# Refining a minibinder against an HK97 gp10 family phage protein

The target is an HK97 gp10 family phage protein from Peptostreptococcaceae. Its site combines a strand available for backbone pairing with helices rich in nonpolar side chains.

Target sequence: MSLECNFSDLINKLVNMEKKVKKEIADKALDKGADIILQGQKNNAPVDTGRLKNSLVKGDKKGTGEKREINIGLIKADRDVARYGYVQEHGTSSMNGKKWIKNAWESNKQQANEAIKESIMEDLLK

The 64-residue binder pairs its second strand with the target's strand and rests its first and third helices against target helices.

Starting binder: DEKAIQEMENVIGEAVKMGNEDEYDDEDAKKGKKKGKPKLRKTITITIDLIIEKLIKLLKKLKN

Computed backbone of the complex, before any changes:
């Protein structure tokens, strides 16, 4: 039966999938989600000289093989730029925080999640 | 088939963690909280082996 053959073929693919391939599938999906989050952060970053926006990056993928993660934001920014971004996010005694990175996250996390799911489905089920 | 696809999407979604509190600020060092590591970042985590394990179990059920 074509339906039964499809399930058996898919089970065999998943059972026999090499660790390297699994890592590549996860890392690809991380990139798709992270690109959406990063663009959201760049869109929401306080505009001054542009240094904050230009310091937002995707970090390196890391993890123990089966659990892959990526950070997005001010990861390797100059100390003064990172401090400025932190102050704009949280505020001071004289300034309310703008929550620019939190709002970017909340506005884009659903779209990023859908992009991640789509990437994984495509690679696991094709 | 359509139900099976939806169940697979649900399994994948459960294994994707979208955190929004992954800032590692320097609050732990109360004095000088802005010590050299003010971190403002978000994290996405995928546990691919969990996805695969659950999919295999689901597919074996559907095959029967």
């Amino acid at each position: 039966m074509s339906l039964e053959c499809n399930f058996s073929d898919l089970i065999n693919k998943l059972v026999n999938m090499e660790k390297k391939v699994k890592k590549e599938i996860a890392d690809k999906a991380l990139d798709k989600g992270a690109d959406i989050i990063l663009q959201g952060q760049k869109n929401n970053a306080p505009v001054d000289t542009g240094r904050l926006k230009n310091s937002l990056v995707k970090g390196d993928k890391k993890g123990t093989g089966e659990k892959r993660e990526i950070n997005i934001g001010l990861i390797k920014a100059d100390r003064d730029v990172a401090r400025y971004g932190y102050v704009q996010e949280h505020g001071t005694s004289s300034m309310n925080g703008k929550k620019w990175i939190k709002n970017a996250w909340e506005s884009n996390k659903q779209q990023a999640n859908e992009a991640i799911k789509e990437s994984i489905m495509e690679d696991l089920l094709k | 088939d359509e139900k099976a696809i939806q169940e697979m999407e649900n399994v994948i979604g459960e294994a994707v963690k979208m955190g929004n509190e992954d800032e590692y600020d320097d609050e732990d060092a109360k004095k000088g909280k802005k010590k050299g590591k003010p971190k403002l970042r978000k994290t996405i985590t995928i546990t691919i082996d969990l996805i695969i394990e659950k999919l295999i179990k689901l597919l074996k059920k559907l095959k029967n």

All structures and changes in binding are computed predictions, unconfirmed by measurement. Each variant is built from, and compared with, the best design so far, called the reference.

## 1. D25P and K34R

Computed against the reference, D25P with K34R is flat for binding, and neither is kept. Both sit in binder loops and make no lasting target contact before or after, which may explain the indifference.

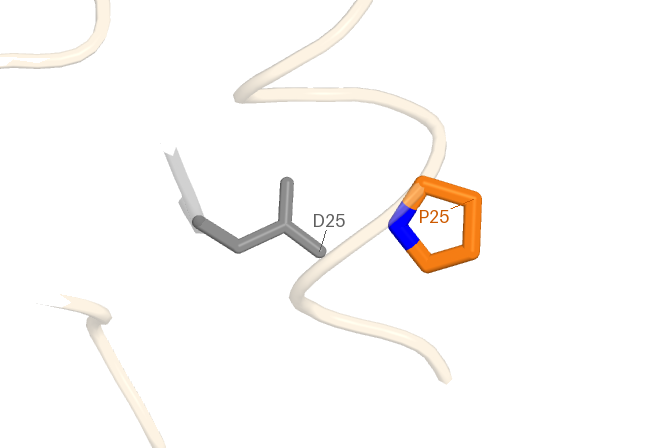
D25P, with the old binder overlaid on the new pose, appears gray before and orange after; target residues, blue in other close-ups, are too distant to draw. Here and below, any dashes link polar atoms that lie close in one sampled model; the discussion ignores those that don't recur across predictions.

## 2. K35N and I52L

The binder bearing K35N and I52L is predicted to stick better and becomes the reference. Binder loop residue Lys35 lies near the target's Arg79, positive beside positive; Asn35 removes that likely repulsion and makes a backbone hydrogen bond to the arginine. In the binder's third helix, Leu52 retains isoleucine's contacts with target Leu14, Lys22 and Leu124. Either change could be responsible.

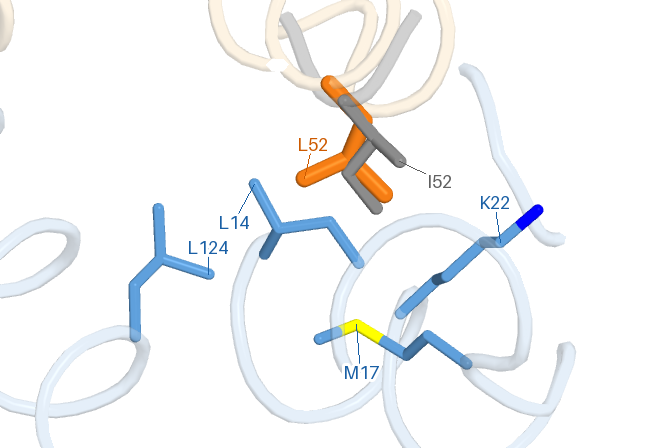
I52L among target Leu14, Met17, Lys22 and Leu124.

## 3. L40V and K42Y

Following L40V and K42Y, predicted binding is about the same, so the reference stays. Both second-strand positions keep their backbone pairing. The binder's smaller Val40 loses target Gly85 and Glu89, while its Tyr42 adds target Lys102. Loss and gain may cancel, or both may be minor.

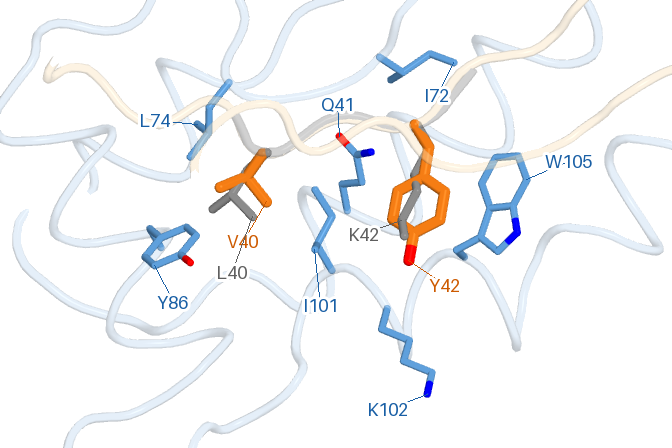
L40V and K42Y with target Ile72, Leu74, Tyr86, Ile101, Lys102 and Trp105.

## 4. M18I and P38Y

M18I with P38Y computes as positive for binding, and both carry forward. On the binder's first strand, Ile18 keeps target Trp105 and Lys109 and adds Asn113. On its second, Pro38 touches only target Tyr86, whereas tyrosine also reaches Arg79, Ala82 and Arg83. The broad ring plausibly covers this helix better, though its contribution is not isolated.

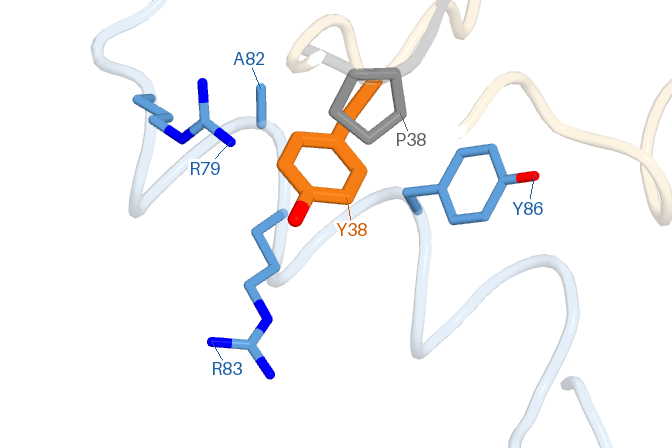
P38Y beside target Arg79, Ala82, Arg83 and Tyr86.

## 5. I5L and E9R

With I5L and E9R, the binder is expected to hold about as well as the reference, which stands. In its first helix, Ile5 only grazes target Met121, while leucine settles against Met121 and Leu125. Binder Arg9 keeps target Met121 but loses Lys117, a more natural partner for glutamate, perhaps offsetting the added packing.

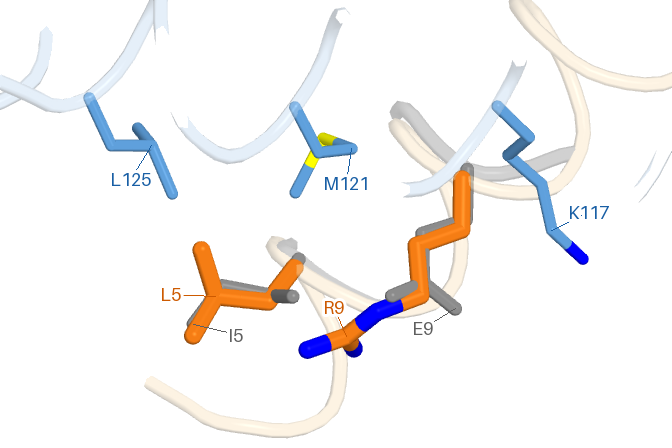
E9R and I5L near target Lys117, Met121 and Leu125.

## 6. I5L and D22E

After I5L and D22E, modelled binding is reduced, and the pair is dropped. Binder Leu5 now meets target Leu3 rather than Met121, so its placement varies between variants. First-strand position 22 has no consistent target contact with either acid. These contacts do not explain the decline.

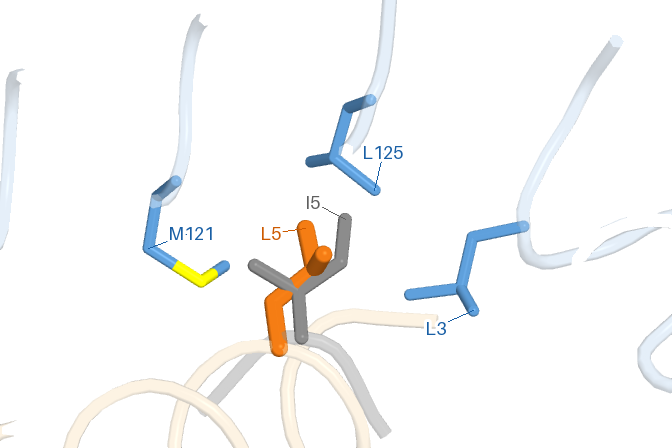
I5L with target Leu3, Met121 and Leu125.

## 7. V16I and T47K

The computed effect of V16I with T47K is negative for binding, so neither is adopted. Binder Ile16, on the first strand, keeps target Ile116 and adds Lys117. Binder loop residue Thr47 brushes target Glu66 and Lys67, and lysine brushes only Glu66. Such small shifts offer no clear cause.

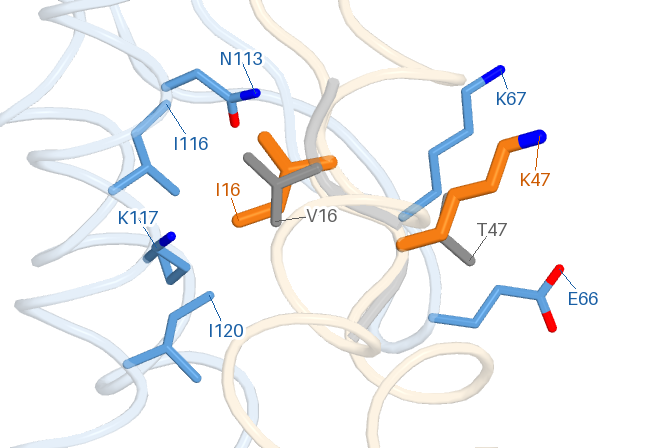
V16I and T47K with target Glu66, Lys67, Ile116 and Lys117.

## 8. D22E and K42V

A binder carrying D22E and K42V is predicted to stick about as well as the reference, and is set aside. Its Val42 keeps target Trp105 and adds nonpolar Ile37. Its longer Glu22 reaches target His90 but approaches the negative Glu89, so repulsion may counter the new packing.

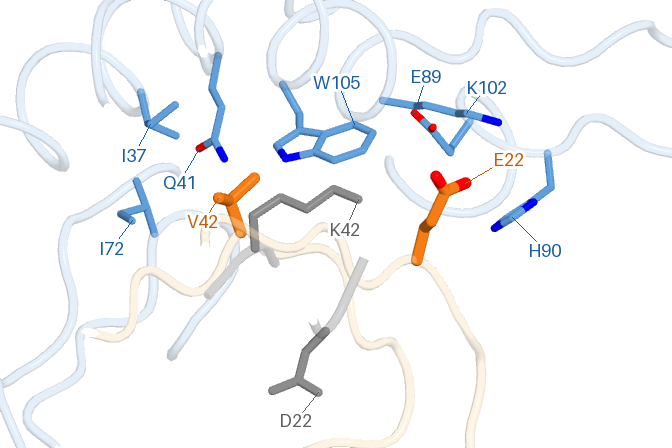
K42V and D22E with target Ile37, Glu89, His90 and Trp105.

## 9. I18F and A29T

Following I18F and A29T, predicted binding is essentially unaltered, and the reference remains. Binder Phe18 adds target Ala112 to isoleucine's contacts, while Thr29, in the binder's second helix, loses a faint touch on target Tyr86. In this pairing, the larger side chain at position 18 brings no evident advantage.

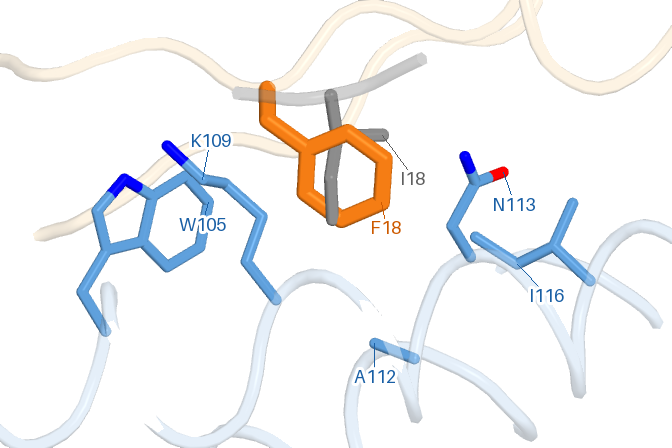
I18F against target Trp105, Lys109, Ala112 and Asn113.

## 10. V16I and I48F

Computed against the reference, V16I with I48F is negative for binding and is discarded. Binder Ile16 stays on target Ile116. Phe48, early in the binder's third helix, keeps target Lys22 and adds Ile25 and Ile120, but binder Leu52 loses target Leu124. The ring may disturb neighbouring packing, although the two changes cannot be separated.

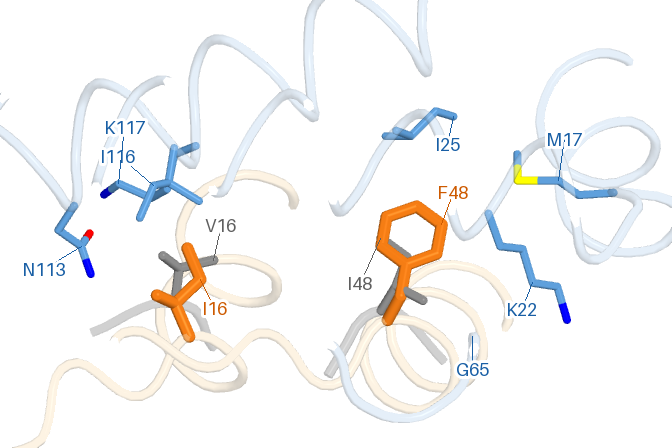
I48F and V16I with target Lys22, Ile25 and Ile116.

## 11. N20L and K42V

The binder bearing N20L and K42V is predicted to hold more tightly and takes over as the reference. Its first-strand Asn20 has no regular partner, whereas leucine lies against target Ile101, Lys102 and Trp105. Binder Val42 again adds target Ile37. Since K42V is flat alongside D22E, leucine covering this largely nonpolar patch is the likelier contributor, though the two may cooperate around the target's Trp105.

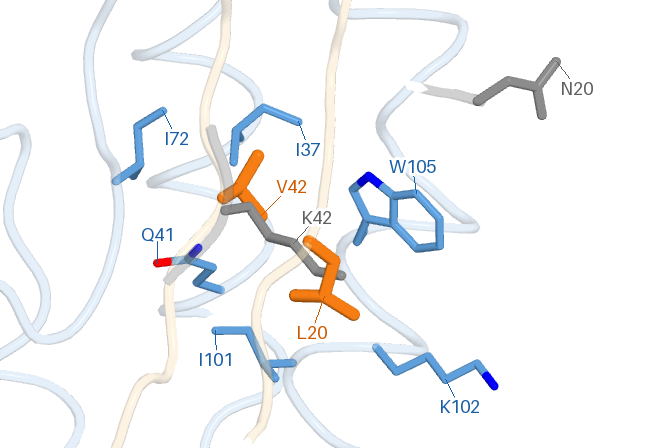
K42V and N20L with target Ile37, Ile101, Lys102 and Trp105.

## 12. D22E and T47K

After D22E and T47K, modelled binding is about level, and neither is retained. Binder Asp22 now hydrogen-bonds to target His90 and lies near Glu89. Glutamate adds contact with target Lys102 but leaves the like charges together. Binder position 47 still only skims the target.

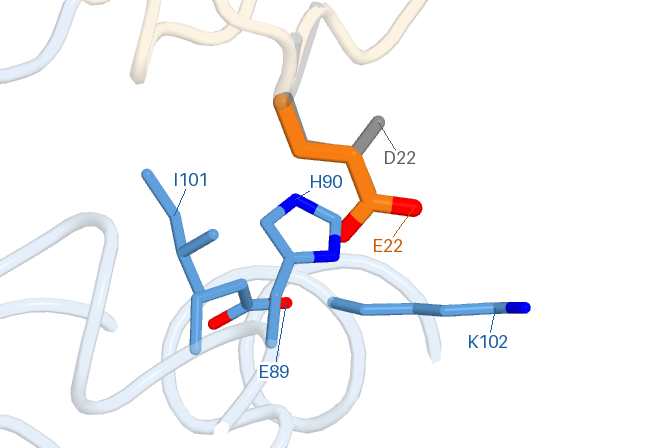
D22E near target Glu89, His90, Ile101 and Lys102.

## 13. A15Y, V16I and K37G

Together, A15Y, V16I and K37G compute as positive for binding, and all enter the reference. In the binder, first-helix position 15 has no stable target contact before or after, Ile16 stays on target Ile116, and loop Gly37 gives up lysine's slight contact with target Arg79.

Nearby, binder Lys34 gains a hydrogen bond to the backbone of target Lys76 and contact with Ala77. Glycine may let the loop settle while removing a positive charge near the arginine. V16I also appears in two variants predicted to be weaker, so it earns no individual credit.

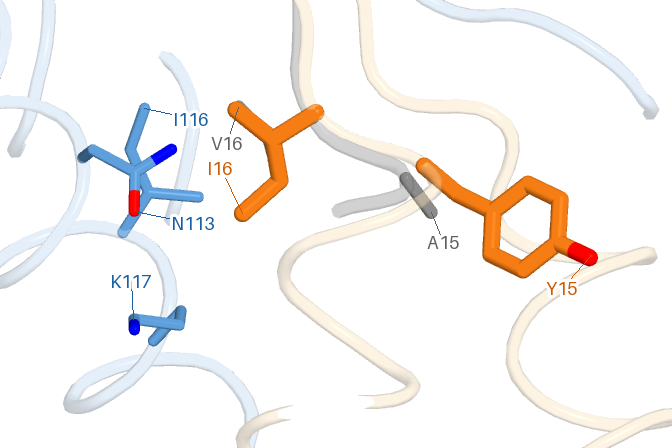
V16I and A15Y with target Asn113, Ile116 and Lys117.

## 14. Y38L and L62V

With Y38L and L62V, the binder is expected to stick worse than the reference, which stays. Its Leu38 keeps target Tyr86 but loses Arg79, Ala82 and Arg83, while its third-helix Val62 still meets target Phe7. Losing the ring's coverage seems the likelier cause.

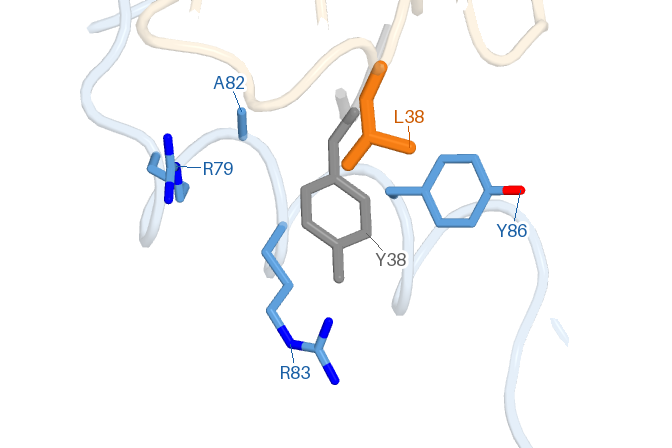
Y38L beside target Arg79, Ala82, Arg83 and Tyr86.

## 15. K34Y and I46W

Following K34Y and I46W, predicted binding is sharply reduced, and both are rejected. Binder Tyr34 touches only target Lys76, losing lysine's hydrogen bonds to the backbone of Lys76 and Arg79. Binder Ile46, on the second strand, sits among target Ala26, Ala29, Leu30, Ile116 and Ile120. Tryptophan keeps these neighbours and adds packing against target Arg68, but may overfill the pocket. Crowding, lost loop bonds or both could account for the drop.

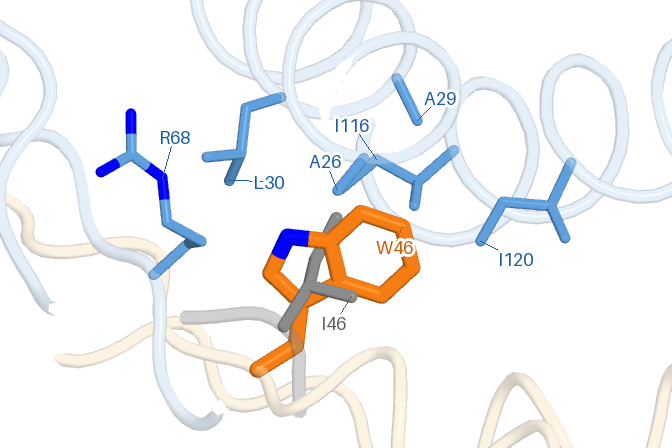
I46W among target Ala26, Ala29, Leu30, Arg68, Ile116 and Ile120.

## 16. Y38W and L59Y

The computed effect of Y38W with L59Y is strongly negative for binding, leaving the reference in place. Binder Trp38 loses target Arg79. In the binder's third helix, Tyr59 keeps target Phe7, Leu10 and Ile11, but brings bulk and a polar hydroxyl to that greasy surface. Either may fit poorly; the contacts alone do not explain so large a loss.

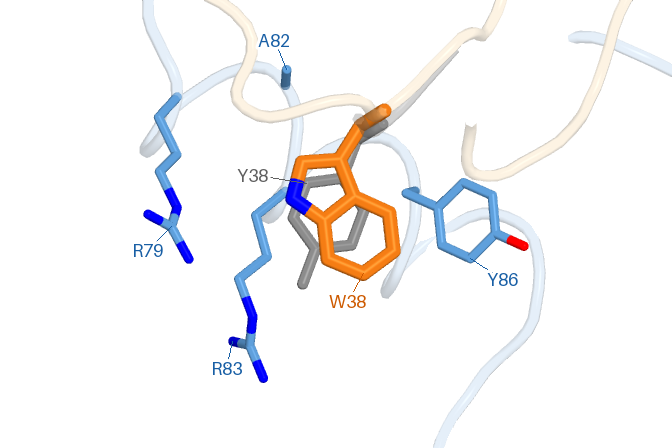
Y38W beside target Arg79, Ala82, Arg83 and Tyr86.

## The resulting design and what the target favors

The best design is variant 13, predicted to bind far better than the start, with a confidently modelled interface. It carries A15Y, V16I, M18I, N20L, K35N, K37G, P38Y, K42V and I52L.

Final binder: DEKAIQEMENVIGEYIKIGLEDEYDDEDAKKGKKNGGYKLRVTITITIDLILEKLIKLLKKLKN

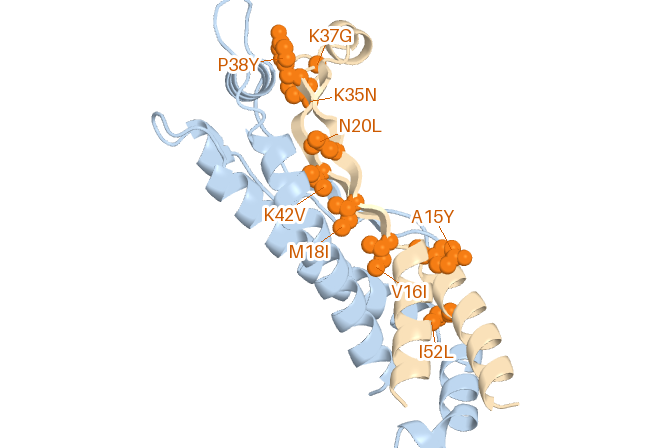
The final complex, with the target pale blue, the binder pale orange and side chains that differ from the start as orange spheres.

The predictions favor a binder whose Leu40, Val42, Ile44 and Ile46 pair backbones with target Leu74, Ile72, Ile70 and Arg68 while pressing aliphatic side chains against the adjoining helices. Nonpolar packing flanks this strand: binder Ile12 and Ile16 meet the target helix bearing Ile116 and Met121, and binder Leu52, Leu55, Ile56, Leu59 and Leu62 cover the surface from target Lys22 to Phe7. Binder Asp49 adds a salt bridge to that lysine.

Because the changes come in groups, individual preferences remain inferences. The models favor tyrosine at binder position 38, spanning target Arg79 to Tyr86, and aliphatic residues at binder positions 18, 20 and 42 around target Trp105. In the binder loop near target Arg79, they favor neutral residues at 35 and 37, with the hydrogen bonds of position 34 preserved.

They disfavor variants that put aromatic rings at binder positions 46, 48 or 59, or swap its Tyr38 for leucine or tryptophan. Covering an unused nonpolar patch appears more promising than enlarging a side chain that already fits.